# Reading mutations in a nanobody against a DUF427 protein

The target, a DUF427 domain-containing protein: MTLHDSRKPPGPDHPIAIEPNPKRVQVRFAGRVIADSRQALVLREASYPPVQYVPRGDVDMAALERSRHATTCPYKGEASYFTLNHAGQRAENAVWSYEHPHPAVAAIAGHLAFYPDRVESIEES

The starting binder, a nanobody: QLQLVESGGGLVQAGGSMRLSCAASRNIRDYLMGWHRQAPGKQRELVAKIFGGIADYADSVKGRFTISRDNTKNTVYLQMNSLKVEDTAVYYCAAHQPPTGDPYWGQGTQVTVSS

This is the structural model for those sequences.
């Protein structure tokens, strides 16, 4: 047991909703489809743009290098990062994952998310 | 660690234009950048936001305000046209790094629109 819990629960002032995305999600980088899923989740948080979370099994992990970079969200937990590297092109810390998300957002465990301006495209079809 | 400094506010006549700037102390490439405002006696409200080249606006400012960013200067702008008295507020720059929940805030700049 810790002396203090720094977690912030989602609520009316900071809502988080996670829903299955019924569309196909494809992520492209350096001329290659590096993620292709019909099982992505859409995370909607506060007034922020929606984020696609792609199951790790639908991601071409060979294009990813684990990074030492990490960030902490009081609502979601600690995010670890990956760098994209393919065909001589590199996008540093372009991918994140909550490997051990807080209980309120447990559904995104095992999923990866991508910065839209560090990949060629993120398409829903 | 991220510091935000707003500038460009002041007094302007209704129907006029003004451009606000927000200088960031470091690279803002992967941040959701936004402008919020707080009028006297009211709660702070989102005015405009930009992330990954996609901008979004509150209904009350659509068509009049434009948010833009220059990542080489670590600066975000709010171009405000066709200003109304009800746009009078302190305008705050906010920066949010998308995987985390809490934003950084600037100190604010006063915009006063006179009739």
């Amino acid at each position: 047991m810790t002396l203090h819990d720094s977690r912030k629960p989602p609520g009316p002032d900071h809502p988080i909703a996670i829903e299955p995305n019924p569309k196909r999600v494809q992520v492209r980088f350096a001329g290659r489809v590096i993620a292709d899923s019909r099982q992505a989740l859409v995370l909607r948080e506060a007034s922020y743009p929606p984020v696609q979370y792609v199951p790790r099994g639908d991601v071409d992990m060979a294009a990813l290098e684990r990074s030492r970079h990490a960030t902490t969200c009081p609502y979601k937990g600690e995010a670890s990062y990956f760098t994209l590297n393919h065909a001589g092109q590199r996008a540093e810390n372009a991918v994140w994952s909550y490997e051990h998300p807080h209980p309120a957002v447990a559904a995104i465990a095992g999923h990866l998310a991508f910065y839209p301006d560090r990949v060629e495209s993120i398409e829903e079809s | 660690q991220l510091q935000l400094v707003e500038s460009g506010g002041g007094l302007v006549q209704a129907g006029g234009s003004m451009r606000l700037s927000c200088a960031a102390s470091r690279n803002i490439r992967d941040y959701l950048m936004g402008w919020h405002r707080q009028a006297p006696g009211k709660q702070r409200e989102l005015v405009a936001k930009i992330f990954g080249g996609i901008a979004d606006y509150a209904d009350s400012v659509k068509g009049r305000f434009t948010i833009s960013r220059d990542n080489t200067k670590n600066t975000v702008y709010l171009q405000m046209n066709s200003l109304k008295v009800e746009d009078t507020a302190v305008y705050y720059c906010a920066a949010h790094q998308p995987p985390t929940g809490d934003p950084y805030w600037g100190q604010g700049t006063q915009v006063t629109v006179s009739s």

The target site is mostly loops, including S47 to P50, P74, Y75, Y98 and Y115 to D117, with strand residues such as V51, T71, K76 and W96. It offers many aromatic and proline rings, along with some charged groups. Numbering is sequential along each chain, with no antibody scheme.

All structures and outcomes here are computed predictions, untested by experiment. Each design is made from the running best, initially the starting binder, and compared with it.

## F to V at position 51

Problem: What is the expected binding outcome of F to V at position 51?

Solution: Binding is likely impaired. In the binder's CDR2, F51 rests against target P49, while the valine variant cannot be placed confidently. A short, branched side chain may cover the proline less well than a flat ring does. F51 stays.

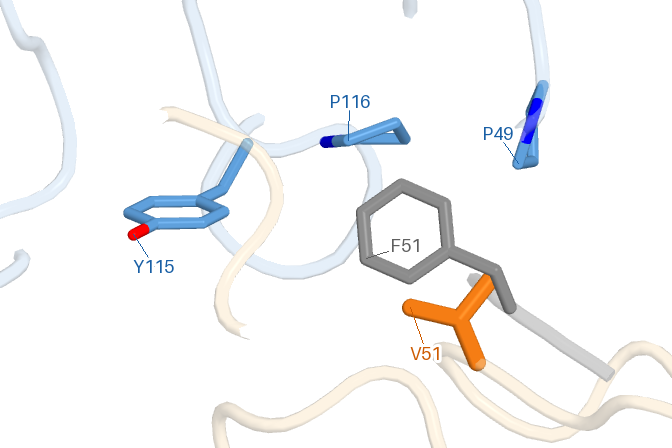
F to V at position 51 near target P49, Y115 and P116, with the old side chain gray, the new one orange and target residues blue. Throughout, dashed lines are the polar contacts of just the one model drawn; only those that persist from model to model count as bonds in the text.

## P to R at position 99, G to L at position 101

Problem: Would this CDR3 variant be predicted to bind less well than the running best?

Solution: Yes, less well. Binder P99 sits among target Y81, W96, Y98 and Y115, its backbone hydrogen bonding to K76 and Y98. The backbone of binder G101 bonds to target Y48. With both side chains enlarged, no reliable pose emerges, and neither mutation can be blamed alone. Both are dropped.

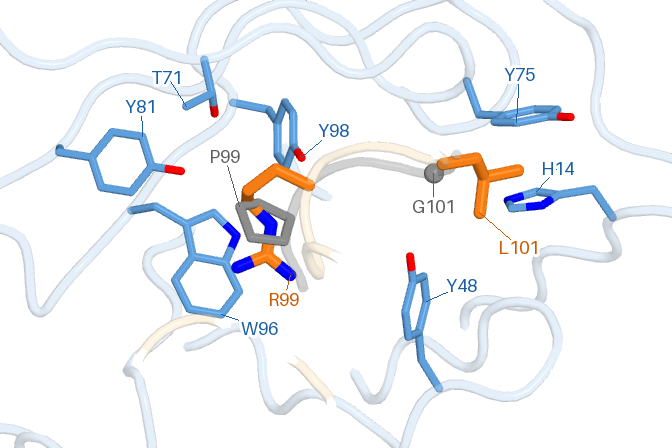
P to R at position 99 and G to L at position 101, near target Y48, Y81, W96 and Y98.

## D to G at position 30

Problem: How does D to G at position 30 affect predicted binding strength?

Solution: It increases greatly. In CDR1, D30 holds a negative charge near target D117, also negative. Glycine only grazes D117, so the gain probably comes from relieving repulsion. Binder P99 also picks up contact with target A79. This becomes the running best.

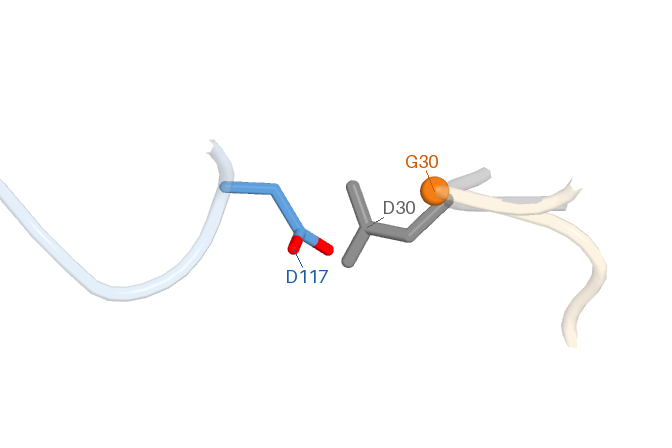
D to G at position 30 beside target D117, with the old binder laid onto the new pose.

## H to V at position 96, Q to R at position 97

Problem: Would these CDR3 mutations help or hurt the modelled interaction?

Solution: They hurt badly. Binder H96 lies against target Y48, and binder Q97 against target Y115. The variant has no dependable placement, so its contacts cannot show which mutation is responsible. Neither is kept.

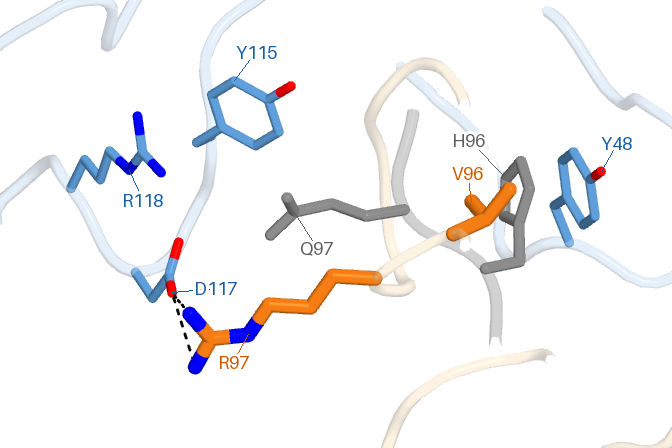
H to V at position 96 and Q to R at position 97, near target Y48, Y115, D117 and R118.

## G to Y at position 30, F to Y at position 51

Problem: Should this pair of tyrosines be avoided?

Solution: No, it boosts predicted binding. Binder Y30 packs against target P116 and D117, adding surface without negative charge. Binder Y51 reaches target P50 as well as P49.

The pose also shifts. Binder Y31 gains a hydrogen bond to target D117, binder L32 trades target P49 for S47, and binder K49 bonds to the S47 side chain instead of its backbone. Binder P98 loses a backbone hydrogen bond to target Y115. This design alone cannot divide the credit, and both tyrosines enter the running best.

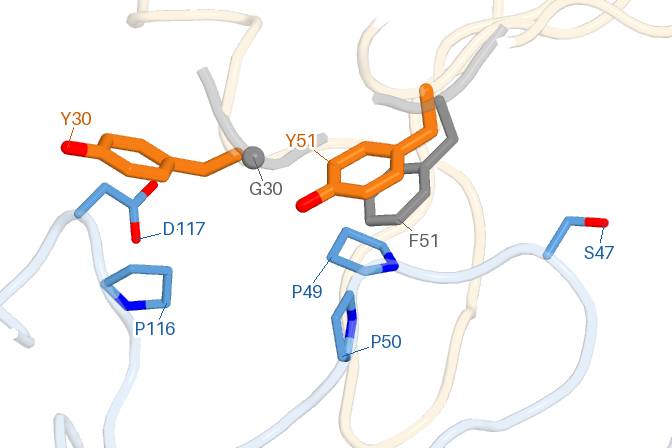
G to Y at position 30 and F to Y at position 51 near target P49, P50, P116 and D117, with the old binder laid onto the new pose.

## Y to D at position 30, Y to E at position 51

Problem: After these mutations, how well is the nanobody expected to bind?

Solution: Probably far less well. Binder D30 replaces ring packing with a like charge beside target D117, and binder E51 touches target P49 but loses P50. The pose moves, and binder Y31 loses its bond to D117. Renewed repulsion and reduced packing plausibly both contribute. The tyrosines stay.

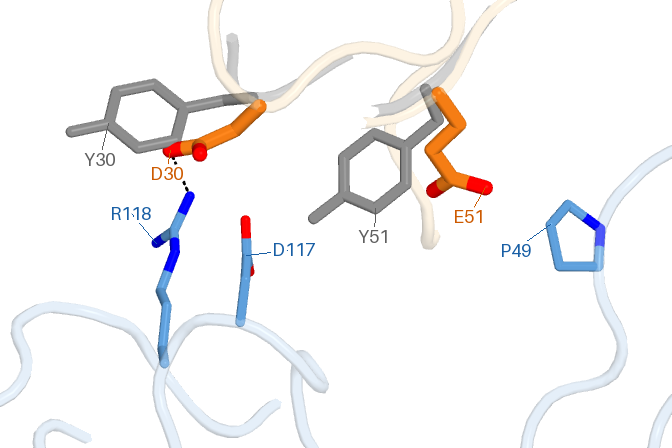
Y to D at position 30 and Y to E at position 51 near target P49, D117 and R118, with the old binder laid onto the new pose.

## K to L at position 49, Y to I at position 51

Problem: What binding outcome is expected from these CDR2 mutations?

Solution: Binding is likely much impaired. Binder K49 touches and hydrogen bonds to target S47, while binder Y51 covers target P49 and P50. Leucine's side chain cannot make that bond and isoleucine has no ring, which may explain why the pose becomes uncertain. The pair is set aside.

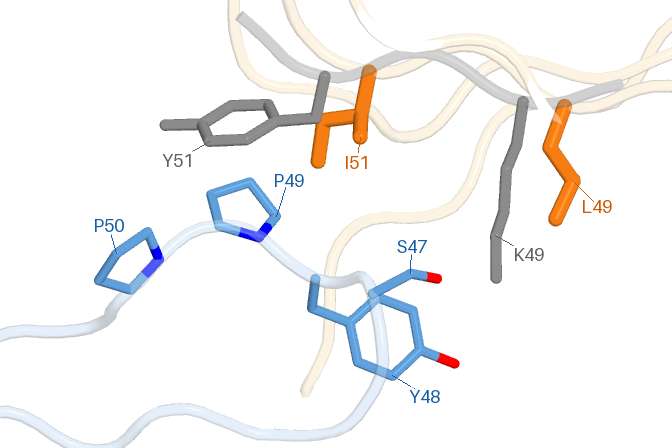
K to L at position 49 and Y to I at position 51, beside target S47 through P50.

## L to T at position 32

Problem: Would L to T at position 32 give weaker predicted binding than the running best?

Solution: Yes, far weaker. In CDR1, L32 nestles against target S47 and Y48, whereas the threonine variant finds no convincing fit. This mutation stands alone, so position 32 itself matters. Threonine is probably too short and polar to replace leucine against the tyrosine. L32 stays.

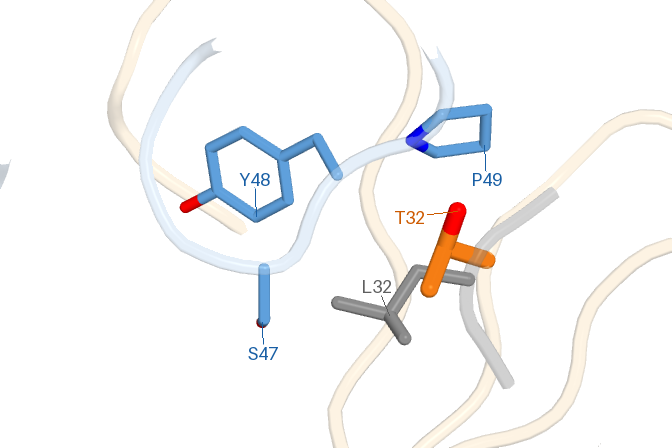
L to T at position 32, beside target S47, Y48 and P49.

## R to G at position 26, P to L at position 99

Problem: What impact does this pair have on computed binding strength?

Solution: It decreases sharply, leaving the pose unresolved. In CDR1, R26 forms a salt bridge with target D117, though it also lies near positive R118. Glycine removes that charge, while leucine replaces the binder proline fitted against target W96, Y98 and Y115. Either change could be costly, and neither is kept.

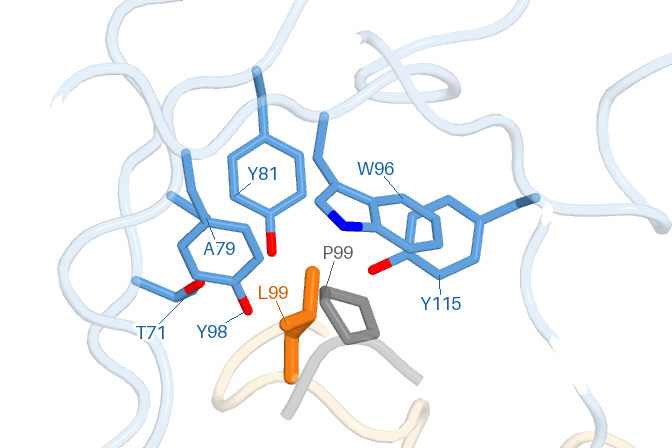
P to L at position 99, among target Y81, W96, Y98 and Y115.

## Y to W at position 31, P to G at position 99

Problem: Would these mutations help or hurt the predicted interaction?

Solution: They hurt greatly, and no trustworthy complex results. Tryptophan lacks the hydroxyl of binder Y31, which hydrogen bonds to target D117. Glycine removes the P99 ring from the target's aromatic cluster and may loosen CDR3. The effects cannot be separated, and the running best stands.

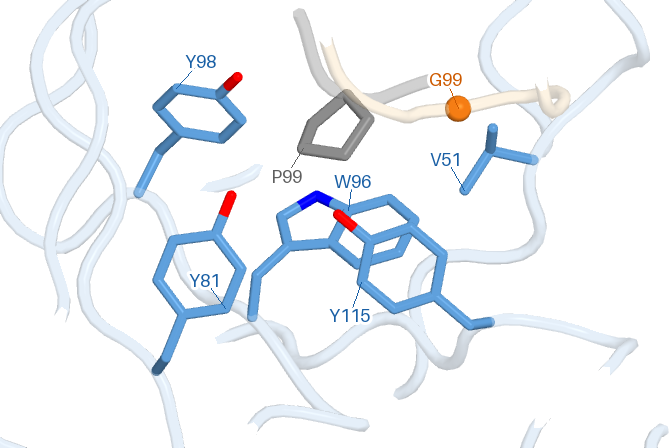
P to G at position 99 near target W96, Y98 and Y115, with the variant laid onto the earlier pose.

## Y to L at position 31, L to Q at position 32

Problem: Should these CDR1 mutations be avoided?

Solution: As a pair, yes: predicted binding drops steeply. Binder L31 loses the bond to target D117 and makes no lasting contact. Binder Q32 touches target P49 instead of S47 and Y48. As the pose shifts, binder Y51 leaves target P50, and binder Q97 leaves target Y115 and D117. New contacts from binder P98 and P99 apparently fail to compensate. Both mutations are dropped.

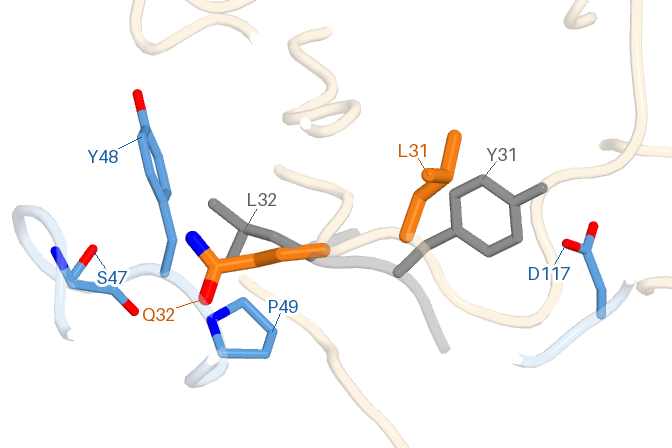
Y to L at position 31 and L to Q at position 32, near target S47, Y48, P49 and D117.

## Y to K at position 31, Y to M at position 51

Problem: With these replacements, how well is the nanobody predicted to bind?

Solution: Probably much less well. Binder Y31 bonds to target D117, and binder Y51 lies over target P49 and P50. Lysine could in principle pair with the aspartate, but there is no credible pose to support that. Trading rigid rings for flexible chains may be the cost. Both tyrosines remain.

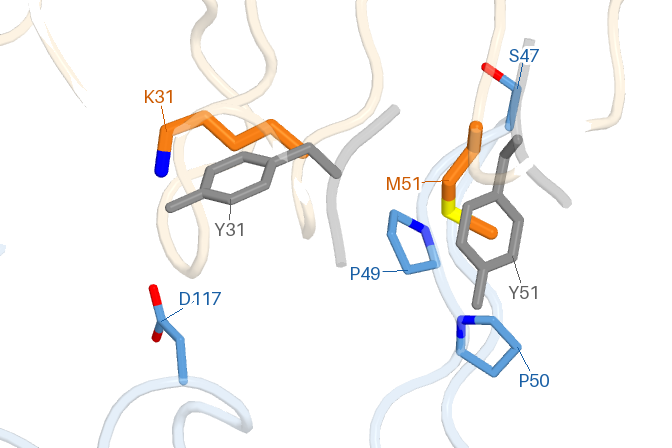
Y to K at position 31 and Y to M at position 51, near target S47, P49, P50 and D117.

## L to P at position 32, Y to F at position 51

Problem: What is the expected outcome of this pair relative to the running best?

Solution: Binding is likely severely impaired, with no settled pose. Phenylalanine preserves the ring that meets target P49 and P50. Proline removes the leucine that meets target S47 and Y48 and constrains the backbone, making it the likelier cause. Neither mutation carries forward.

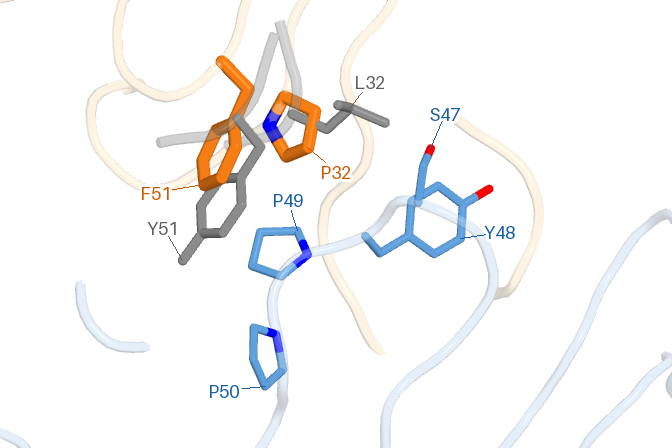
L to P at position 32 and Y to F at position 51, beside target S47 through P50.

## H to V at position 96, G to I at position 101

Problem: Would this CDR3 variant be expected to bind less well than the running best?

Solution: No, it is predicted to bind better. Binder G101 only brushes target Y48, whereas I101 packs against target H14, Y48, C73, P74 and Y75, a largely nonpolar patch suited to isoleucine. Binder V96 keeps the contact histidine makes with Y48. Elsewhere, binder P99 gains a backbone hydrogen bond to target Y98, and binder Y31 loses its bond to target D117.

Filling the patch is a plausible explanation, though neither mutation is tested alone. Both enter the running best. Since V96 is tolerated here, suspicion for its earlier setback shifts toward the accompanying R97.

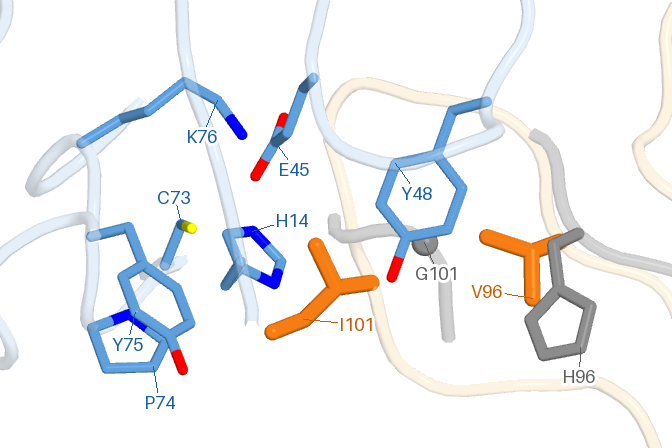
H to V at position 96 and G to I at position 101, near target H14, Y48, C73, P74 and Y75.

## P to L at position 98, P to V at position 99

Problem: How does replacing these prolines affect modelled binding strength?

Solution: It falls a long way. Binder P98 contacts target Y48, P49 and V51, while binder P99 contacts target W96, Y98 and Y115. The variant cannot be positioned reliably. Adjacent prolines may hold CDR3 in a shape that meets both surfaces, and both stay.

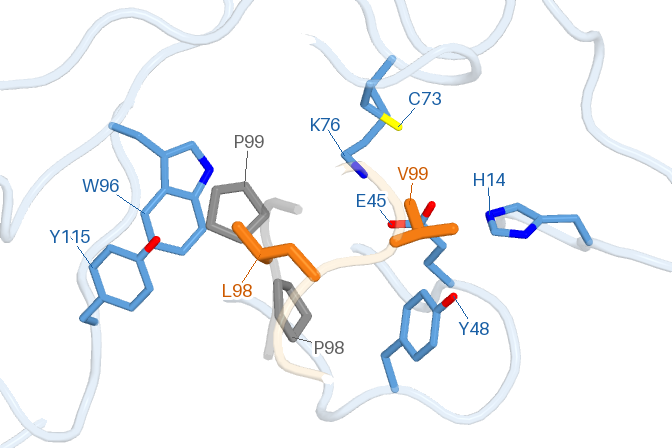
P to L at position 98 and P to V at position 99 near target Y48, K76, W96 and Y115, with the variant laid onto the earlier pose.

## P to I at position 99

Problem: Would P to I at position 99 help or hurt the computed interaction?

Solution: It hurts severely, and the binder's placement becomes unclear. This design isolates P99, with its aromatic packing and backbone bonds to target K76 and Y98. Isoleucine is also nonpolar, so proline's compact ring and restricted backbone are probably what matter. That fits the losses in designs carrying arginine, leucine, glycine or valine here. P99 stays.

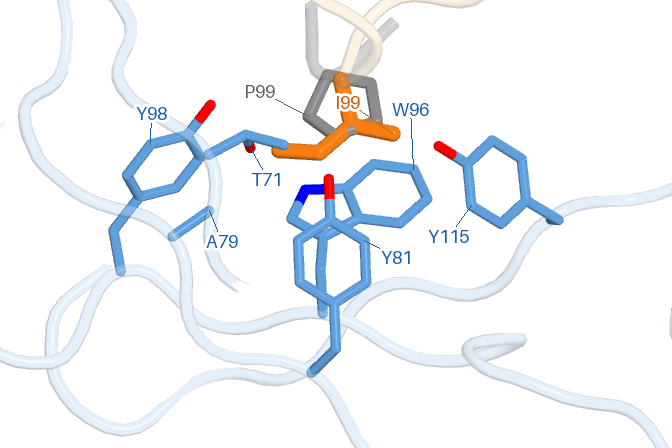
P to I at position 99, among target Y81, W96, Y98 and Y115.

## Y to F at position 51

Problem: Should Y to F at position 51 be avoided?

Solution: Not necessarily; it is predicted to be about neutral. Either ring covers target P49 and P50, so the hydroxyl seems dispensable. This hints that Y30 drives the earlier gain from paired tyrosines, and P32 the loss alongside F51. The running best keeps Y51.

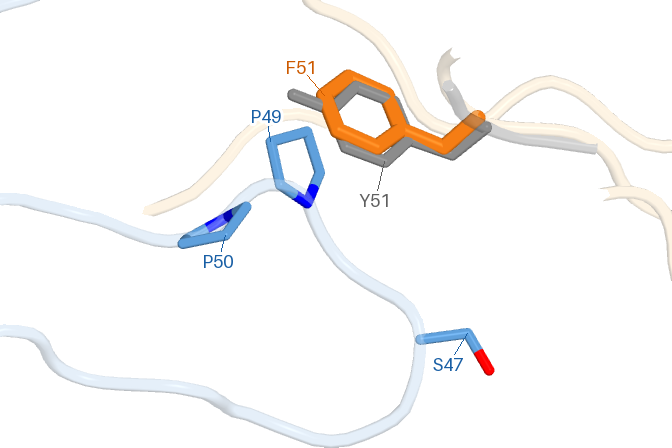
Y to F at position 51, beside target S47, P49 and P50.

## T to S at position 100

Problem: After T to S at position 100, how well is the nanobody expected to bind?

Solution: Probably about as well as before. Binder T100 leans on target T71, while serine, a methyl group smaller, makes no persistent contact. Binder P99 also loses its backbone bond to target Y98. Neither contact appears essential. T100 is retained.

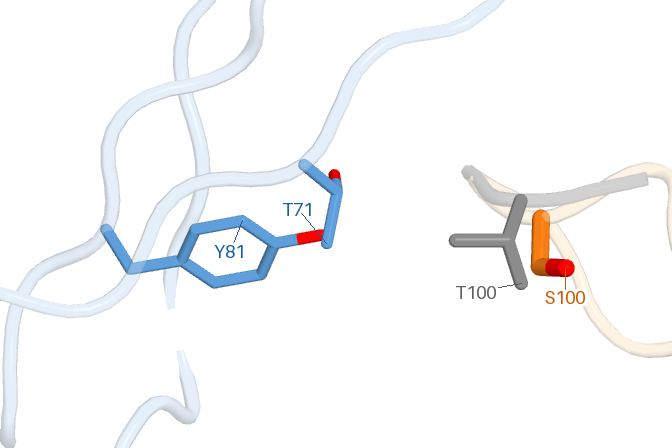
T to S at position 100, near target T71 and Y81.

## P to F at position 98, T to Q at position 100

Problem: What binding outcome is expected from these CDR3 mutations?

Solution: Binding is likely much impaired, with no well-defined complex. Binder P98 fits against target Y48, P49 and V51, and binder T100 against target T71. Larger side chains may crowd these surfaces, or losing proline may reshape the loop. Neither is kept.

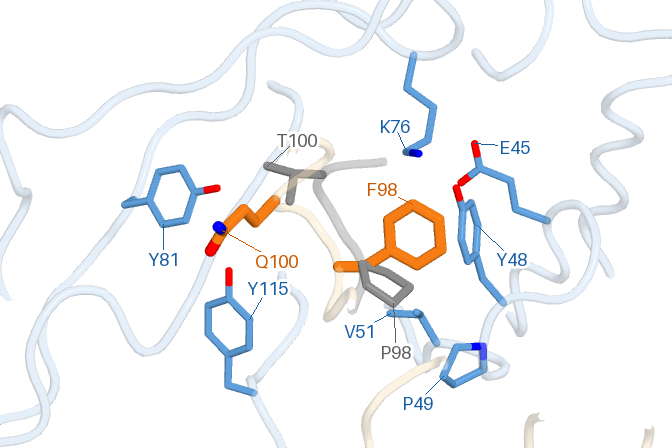
P to F at position 98 and T to Q at position 100, near target Y48, P49, V51 and Y81.

## What this target wants from a binder

The best design overall: QLQLVESGGGLVQAGGSMRLSCAASRNIRYYLMGWHRQAPGKQRELVAKIYGGIADYADSVKGRFTISRDNTKNTVYLQMNSLKVEDTAVYYCAAVQPPTIDPYWGQGTQVTVSS

It differs from the start by D to Y at position 30, F to Y at position 51, H to V at position 96 and G to I at position 101. It is predicted to bind far better, with a confidently modelled interface.

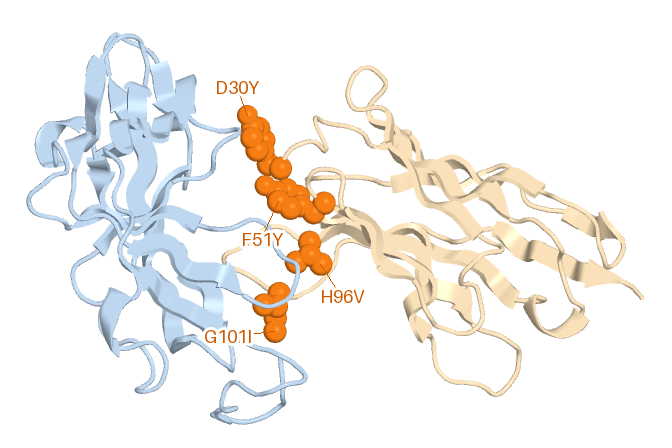
The final complex, with the target pale blue, the binder pale orange and side chains that differ from the start as orange spheres.

In CDR3, the predictions favor proline at 99 against target W96, Y98 and Y115. They also favor keeping binder Q97 and P98, though these are changed only in pairs. Valine at 96 together with isoleucine at 101 suits the nonpolar surface around target Y48, while position 100 accepts threonine or serine.

Along target S47 to P50, they favor binder leucine at 32, either tyrosine or phenylalanine at 51 and, less certainly, the hydrogen-bonding lysine at 49. Beside target P116 and D117, they favor an uncharged residue at 30, with tyrosine in the best design. Binder Y31 seems worth keeping, although it too is replaced only in pairs.

The predictions argue against a negative charge at binder position 30, against giving up the leucine at 32 or the ring at 51, and against replacing the proline at 99.